The target is a DUF3862 domain-containing protein from Streptococcus.

Target sequence: MKKIGLLGLTLLSVATLSACSSSKTDNKNTSSSSSVEQTTSSTSAEETKKAVRSVYDSVVVGDLMNNGEGGTTKDTVINAYGNPASTSTTSLNGMNVEQVTWIGNGNATGITISIQFINNNATSKMISGFQFSRDSKIGLTEFNNLATGTSYADVVNTLGEPDTTSESLISGSKSVTANWITGIKGNVGANFVLQFTNDSLTSKSQSGLTD

Starting binder sequence: DAFFFILDHFISMMDKIITQIEEKKKDGGSEKEIEILEEYLEILMKLMFEAIYDEYRKERKKD

Backbone model:
């Protein structure tokens, strides 16, 4: 049994509702520093969020037009995240299509992950509600300097990782939409969105960024 | 807001699929591939509608 940190994400099976679960997993398993749970709890929350993000980042999307081959399997994601909160199932050209959603609880509250599987292979993925803790360094100047054609890796090296992403692969064309809502110099609610096709920046938009 | 990012995700995917369908029709792509993409577009529209409907129902239940 090696389910570490992800138990809080998966206990929800909340197929219906809505309600933010605020239950904390009681992990008295020995962190043992008997001194204060609050330190452990605070560190544990950040470690839980990083673990959830790490699993999401590790999901490989396969090509929809090739039955999702090469994509991470549904069982692999369930082993990492546990039982999903909801599943919607339909058929595409005789293939099983599932939209599967995990909703974070406890230390992962606010995070939603939705993955589409075709024949149990991931073909698109999306994470929302995740936010990095980081200094506000990206202003309107940095945004305006982004050039069409810039690779995703170069953007991440310059601006840091996006807070939320969505990703799909269709007929050899990989699409990534990425949103930054932290690390930004701007008005309340400032954010920007970048879109990439085959690792190349194709469009950008912003709201509320300042210098 | 998480809900608007979910909508943006589906809209972005649908736009790219529409573009691929148009390109394949123009370049003489396989009719089967076009049919699969058109069916997938319909699935994405249904999923987006379900997300909107679920969000609407949550707002109604809060009242």
């Amino acid at each position: 049994m090696k389910k570490i940190g992800l138990l809080g994400l998966t206990l929800l099976s909340v197929a219906t509702l809505s309600a933010c679960s605020s239950s904390k997993t009681d992990n008295k398993n020995t962190s043992s520093s008997s001194s204060v749970e609050q330190t452990t709890s605070s560190t544990s929350a950040e470690e839980t969020k990083k673990a959830v993000r790490s699993v999401y980042d590790s999901v490989v999307v396969g090509d929809l037009m090739n039955n999702g081959e090469g994509g991470t399997t549904k069982d692999t994601v369930i082993n990492a995240y546990g039982n999903p909160a909801s599943t919607s199932t339909t058929s595409l050209n005789g293939m099983n299509v599932e939209q599967v959603t995990w909703i974070g609880n406890g230390n992962a509250t606010g995070i939603t992950i939705s993955i589409q599987f075709i024949n149990n292979n991931a073909t698109s993925k999306m994470i929302s509600g995740f936010q990095f803790s980081r200094d506000s360094k990206i202003g309107l100047t940095e945004f305006n300097n982004l050039a069409t054609g810039t690779s995703y890796a170069d953007v991440v090296n310059t601006l840091g990782e996006p807070d939320t992403t969505s990703e799909s692969l269709i007929s050899g064309s990989k699409s990534v939409t990425a949103n930054w809502i932290t690390g930004i110099k701007g008005n309340v609610g400032a954010n920007f969105v970048l879109q990439f096709t085959n690792d190349s920046l194709t469009s950008k938009s912003q709201s509320g960024l300042t210098d | 807001d998480a809900f608007f990012f979910i909508l943006d995700h589906f809209i972005s995917m649908m736009d790219k699929i529409i573009t691929q369908i148009e390109e394949k029709k123009k370049d003489g792509g396989s009719e089967k591939e076009i049919e699969i993409l058109e069916e997938y577009l319909e699935i994405l529209m249904k999923l987006m509608f379900e997300a909107i409907y679920d969000e609407y129902r949550k707002e109604r239940k809060k009242d």

All structures and binding effects here are model predictions, not experimental findings.

## Variant 1: S12T

Q: Does S12T render the binder less effective at binding the target?

A: No; it is predicted to be about equally effective. On binder helix 1, S12 only grazes target T177 and Q195, and threonine still just brushes T177. The pose shifts, but the starting design remains the running best.

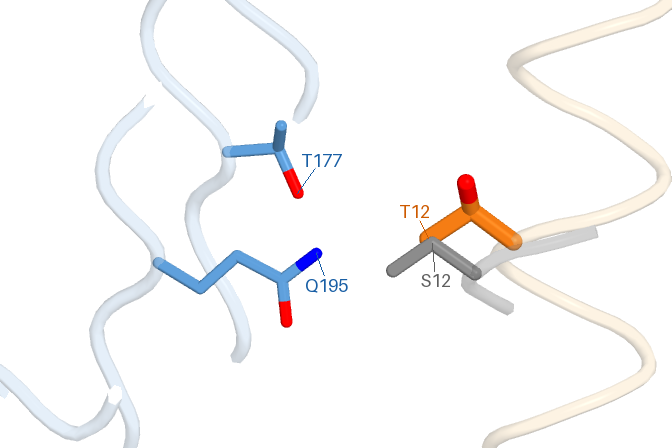
S12T beside target T177 and Q195, with the old side chain gray, the new one orange and target residues blue. Throughout, dashed lines are the polar contacts of just the one model drawn; the discussion ignores those that don't recur across predictions.

## Variant 2: F5Y, E33D

Q: Does the F5Y, E33D variant gain or lose affinity?

A: Neither; predicted affinity is about unchanged. The pose shifts, and position 5 trades target N179 for S128. On helix 2, the shorter D33 keeps its contact with target M65. Neither change is kept.

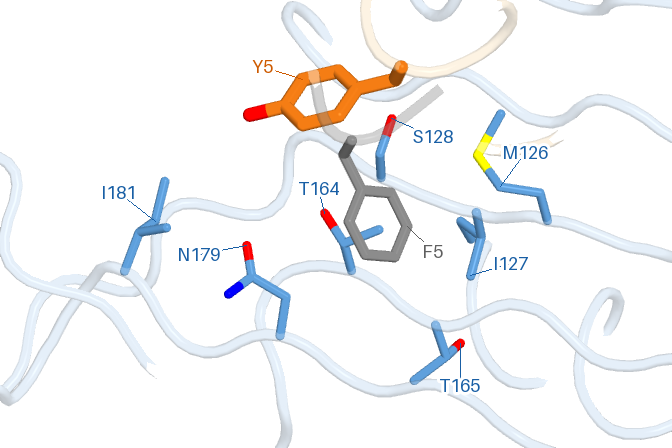
F5Y with target M126, S128 and N179.

## Variant 3: H9F

Q: Is H9F a neutral change as far as binding goes?

A: No, it is predicted to be highly beneficial. H9 rests on target M126 and hydrogen-bonds to S166. In a shifted pose, F9 lies across target Q99, S114, Q116, S124, K125 and M126, while binder F5 moves onto target T112, I113 and S114. Covering these strands with nonpolar rings probably outweighs the lost hydrogen bonds. This becomes the running best.

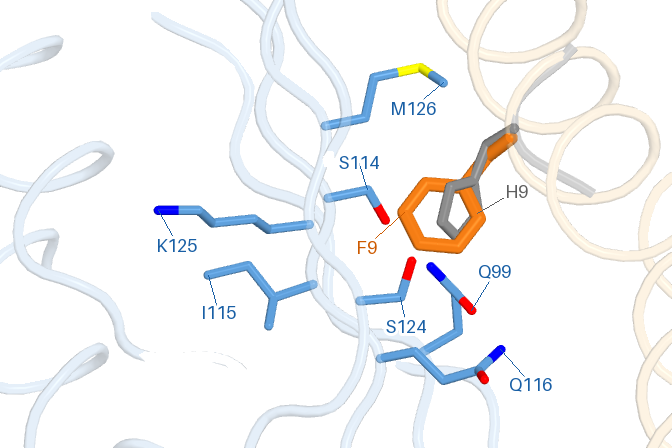
H9F with target Q99, S114, Q116 and M126, the old binder laid onto the new pose.

## Variant 4: F9N, I36S, E39Y, E42S

Q: What do F9N, I36S, E39Y and E42S together do to complex formation?

A: It is predicted to be strongly disfavoured. N9 hydrogen-bonds to target S114 but covers much less of the strands. S36 nearly lets go of target M65, and S42 leaves L92, although Y39 reaches target M95. Lost packing is a plausible cause, but no single change can be blamed.

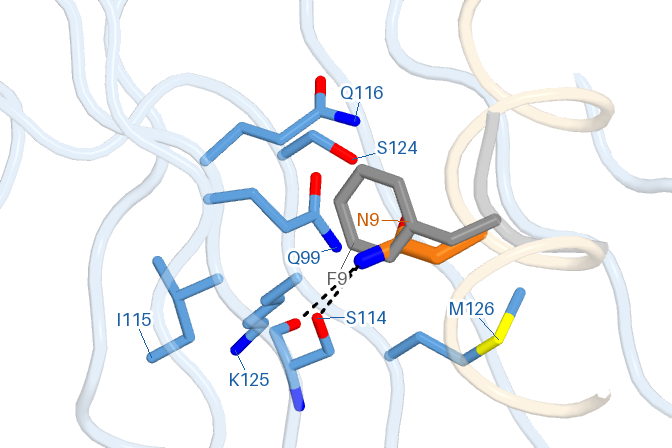
F9N with target Q99, S114, Q116 and M126.

## Variant 5: I6V, F9M, E33K, E50K

Q: Is the I6V, F9M, E33K, E50K variant expected to keep, gain or lose binding?

A: It is likely to lose a great deal. The pose shifts: M9 meets target M126, S166 and T177, and position 6 moves from target Q99 to M126. K33 stays on target M65, while K50 makes no lasting contact. Hydrophobicity alone may not replace the flat ring at 9, though the other changes cloud that inference.

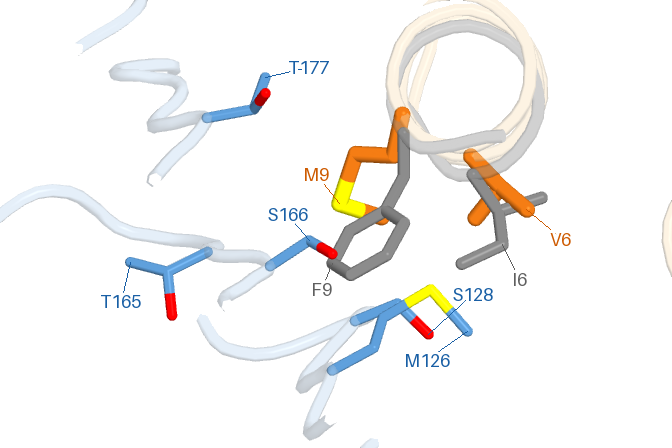
F9M and I6V with target M126, S166 and T177, the old binder laid onto the new pose.

## Variant 6: D1H, K24S, L37Y, Y40I

Q: Are D1H, K24S, L37Y and Y40I together deleterious to binding?

A: Yes, severely so in the prediction, which cannot place the binder reliably. In the running best, Y40 lies against target L64, Q116 and I118 and hydrogen-bonds to Q116, a bond isoleucine's side chain cannot make. Binder K24 bonds to target S171, L37 rests on target M65, and D1 is peripheral. Several losses could contribute.

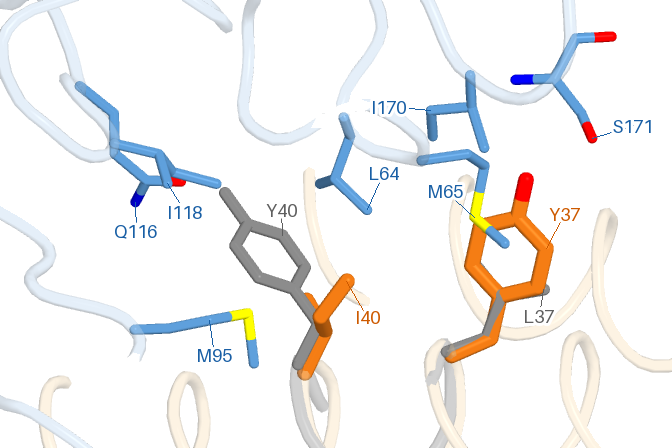
Y40I and L37Y with target L64, M65 and Q116, the variant laid onto the earlier design's pose.

## Variant 7: S12T, K24S, L37W, E42Y

Q: Do S12T, K24S, L37W and E42Y make the binder less effective?

A: Yes, it is predicted to be far less effective, with no dependable binding arrangement. Bulky rings replace L37, which sits on target M65, and E42, which sits on target L92. Like variant 6, this combines K24S with an aromatic at 37, so crowding or loss of the bond to target S171 may matter.

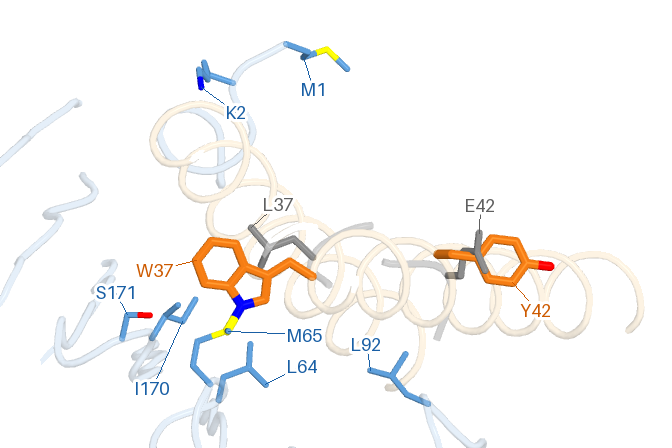
L37W and E42Y with target L64, M65 and L92.

## Variant 8: F4E, I43A

Q: Does the F4E, I43A variant gain or lose affinity?

A: Neither; computed affinity stays about level. E4 gives up a contact with target C20, outside the main site. I43 touches target L92, M95 and V97, whereas alanine keeps only V97. The contacts do not explain why this costs so little. The running best stands.

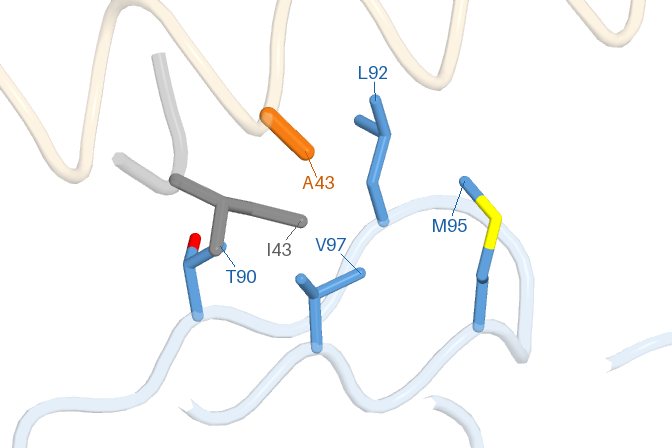
I43A with target T90, L92, M95 and V97.

## Variant 9: A2S, I17L, E33D, L41I

Q: Are A2S, I17L, E33D and L41I neutral for binding?

A: No, together they are predicted to be detrimental. S2 settles against target I103, L17 and D33 keep target I170 and M65 respectively, and position 41 stays off the interface. Binder E42 and I43 lose target L92 and M95 respectively, which may contribute, but the cause is unclear.

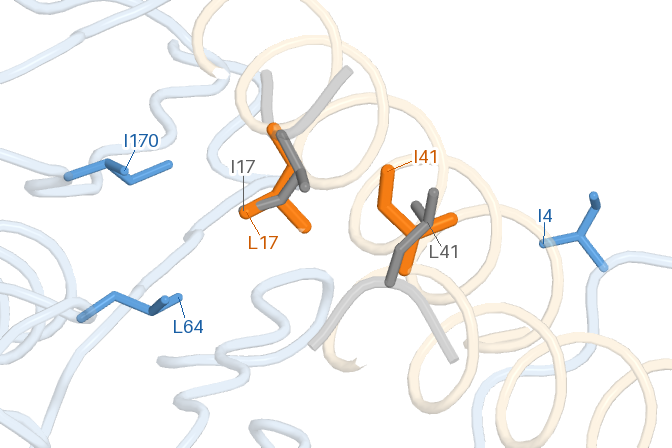
I17L and L41I with target I4, L64 and I170.

## Variant 10: F9S, F10N, Y40M, I43L

Q: How do F9S, F10N, Y40M and I43L affect complex formation?

A: It is predicted to be heavily disfavoured. S9 retains only target M126. M40 still meets target L64 but loses the bond to Q116, and L43 keeps target L92 and V97. A new hydrogen bond from N10 to target Q99 apparently cannot offset the removal of aromatic surface.

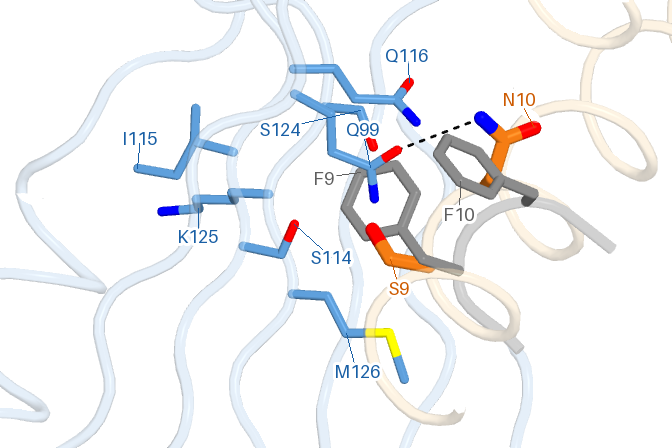
F9S and F10N with target Q99, S114, Q116 and M126.

## Variant 11: A2G, D8G, Y40S, M45R

Q: Should the A2G, D8G, Y40S, M45R variant keep, gain or lose binding?

A: It is expected to lose substantially, and its placement is uncertain. Serine is probably too short to replace Y40 against target L64 and Q116, and the glycines may destabilise helix 1. M45 has little contact to lose. These effects cannot be separated.

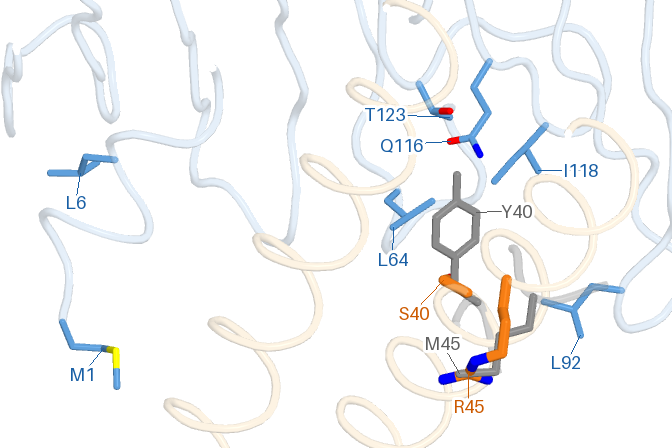
Y40S and M45R with target M1, L64, Q116 and I118.

## Variant 12: S12I, I36K

Q: Are S12I and I36K deleterious to binding?

A: No; the pair is predicted to be advantageous. S12 only skims the target, while I12 sits against target M126 and S166. K36 preserves the contact with target M65 and adds a hydrogen bond to N67, as suits a long chain with a polar tip. Either change could be responsible, and both enter the running best.

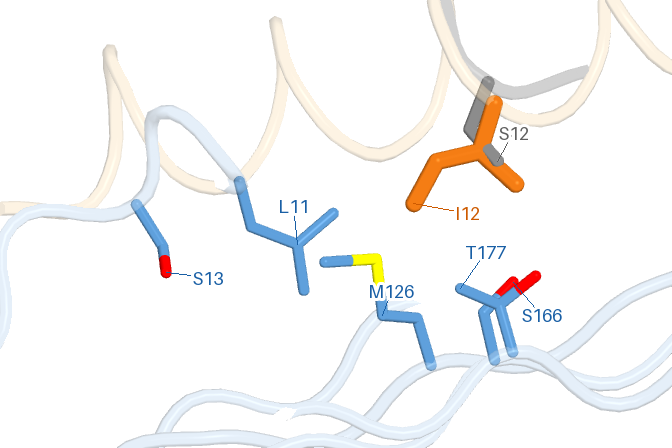
S12I with target M126, S166 and T177.

## Variant 13: F5Y, D8E, I17L, E39K

Q: Do F5Y, D8E, I17L and E39K make the binder less effective?

A: No, it is modelled as about equally effective. In a shifted pose, Y5 keeps target T112 and S128 but leaves S114 and M126. E8 touches target L12, L17 remains marginal, and K39 lacks the bond to target N93. New contacts elsewhere, including binder A2 on target I103, may compensate. Nothing is carried forward.

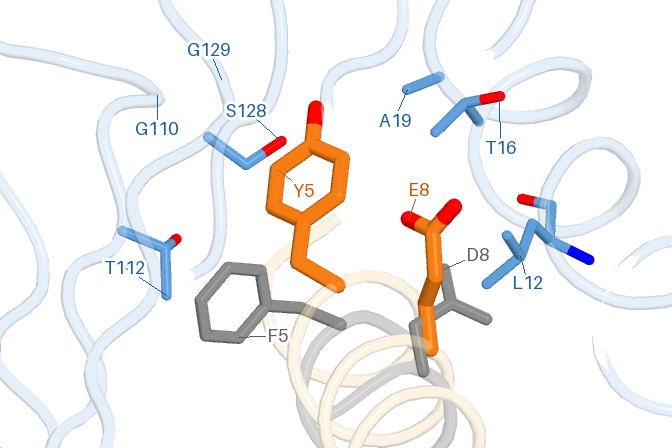
F5Y and D8E with target L12, T112, S128 and G129.

## Variant 14: A2V, I17T, E39T, L47F

Q: Does the A2V, I17T, E39T, L47F variant gain or lose affinity?

A: It gains predicted affinity. L47 touches target S88 and T90, and the broader F47 also reaches T89, V97 and Q99. V2 sits more firmly on target I103. T39 adds target M95 while keeping the bond to N93, and T17 only grazes target I170. Fuller packing is a reasonable explanation, though no change is isolated. All four join the running best.

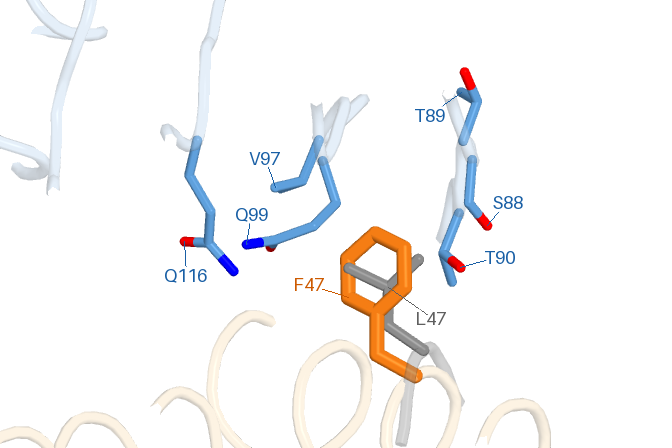
L47F with target S88, T89, T90, V97 and Q99.

## Variant 15: D8E, Y40Q

Q: Are D8E and Y40Q neutral for binding?

A: No, they are predicted to be very detrimental, leaving no trustworthy model of the complex. Y40 covers target L64, M95 and V97 and bonds to Q116; glutamine can hydrogen-bond but has no ring. D8 hardly meets the target and D8E is tolerated in variant 13, so Y40Q is the likelier cause.

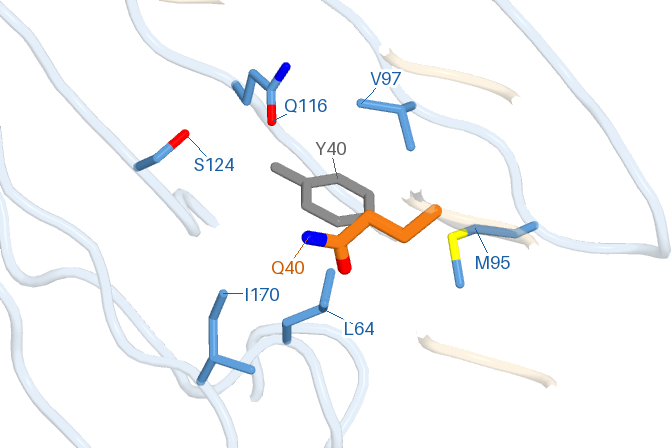
Y40Q with target L64, M95, V97 and Q116, the variant laid onto the earlier design's pose.

## Variant 16: D8Y, K16N

Q: What do D8Y and K16N do to complex formation?

A: They are predicted to leave it essentially unaffected. Y8 adds packing against target L12 and M126, while binder I12 loses M126. Position 16 trades target S175 and a bond to Q195 for a bond to S168. These exchanges may cancel, and the running best stays.

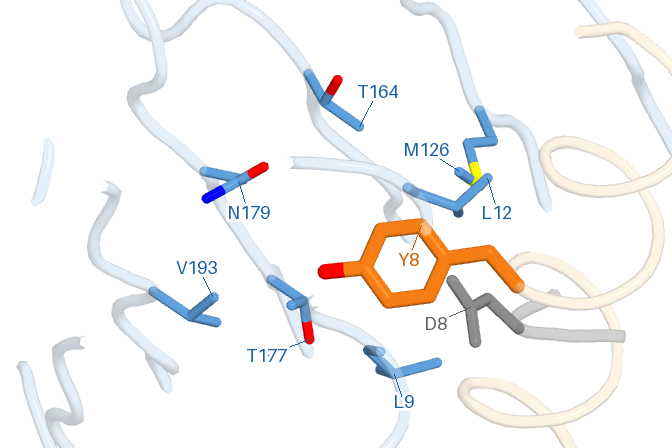
D8Y with target L9, L12 and M126.

## Variant 17: M45F, R60L

Q: Is the M45F, R60L variant expected to keep, gain or lose binding?

A: It is likely to keep it. Neither helix 2 position contacts the target consistently, before or after, so the added hydrophobic surface seems to have no partner. Neither change is retained.

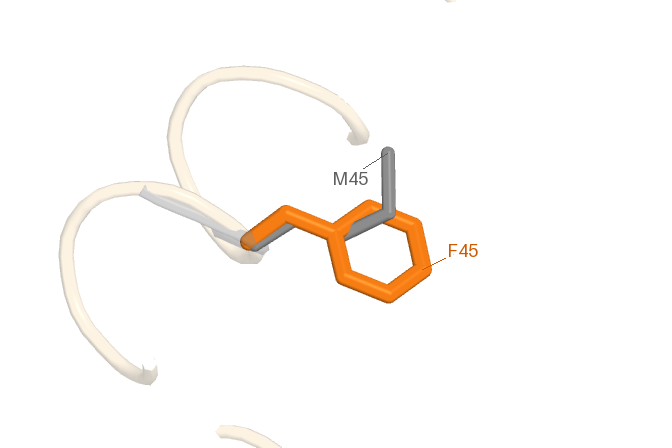
M45F, the old binder laid onto the new pose, with no target residue close enough to draw.

## Variant 18: K16N

Q: Is K16N alone deleterious to binding?

A: No, it is predicted to be neutral. Asparagine again bonds to target S168, replacing lysine's contacts with S175 and Q195. This polar patch appears to accept either side chain, and the running best keeps K16.

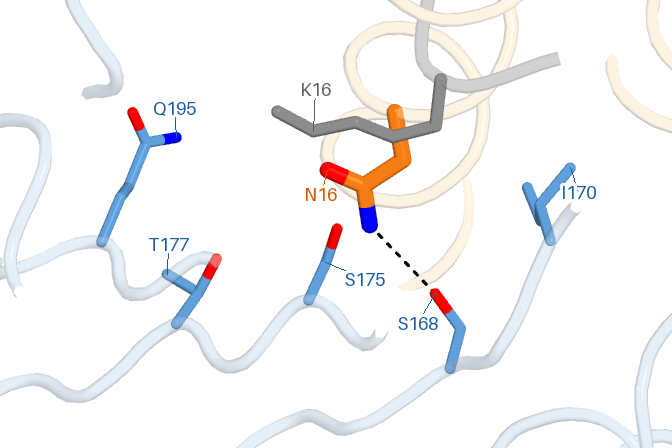
K16N with target S168, S175 and Q195.

## What the target wants

The best design is variant 14, which carries A2V, H9F, S12I, I17T, I36K, E39T and L47F. Its interface is confidently modelled, and it is predicted to bind far better than the start.

Final binder sequence: DVFFFILDFFIIMMDKTITQIEEKKKDGGSEKEIEKLETYLEILMKFMFEAIYDEYRKERKKD

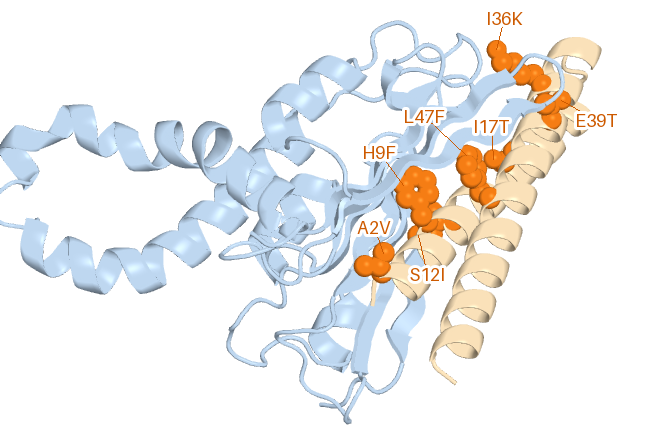
The final complex, with the target pale blue, the binder pale orange and side chains that differ from the start as orange spheres.

The predictions favour aromatic rings spread across the target's strands. The clearest case is binder F9, over target Q99, S114, Q116 and M126, with binder F5 alongside. Binder Y40 also appears central, its ring against target L64, M95 and V97 and its hydroxyl suited to bonding with Q116.

With less certainty, they favour F47 over target S88 to T90, and branched nonpolar residues at binder 2 and 12, facing target I103 and M126 respectively. Beside the target's loops, they favour side chains that both pack and hydrogen-bond: K36 at target M65 and N67, and T39 at target L92 and N93.

The predictions argue against replacing F9 or Y40 with non-aromatic residues, and caution against combining K24S with a bulky ring at 37. Binder positions 8, 16 and 43 look more forgiving, while extra hydrophobic surface at 45 and 60 brings no predicted gain.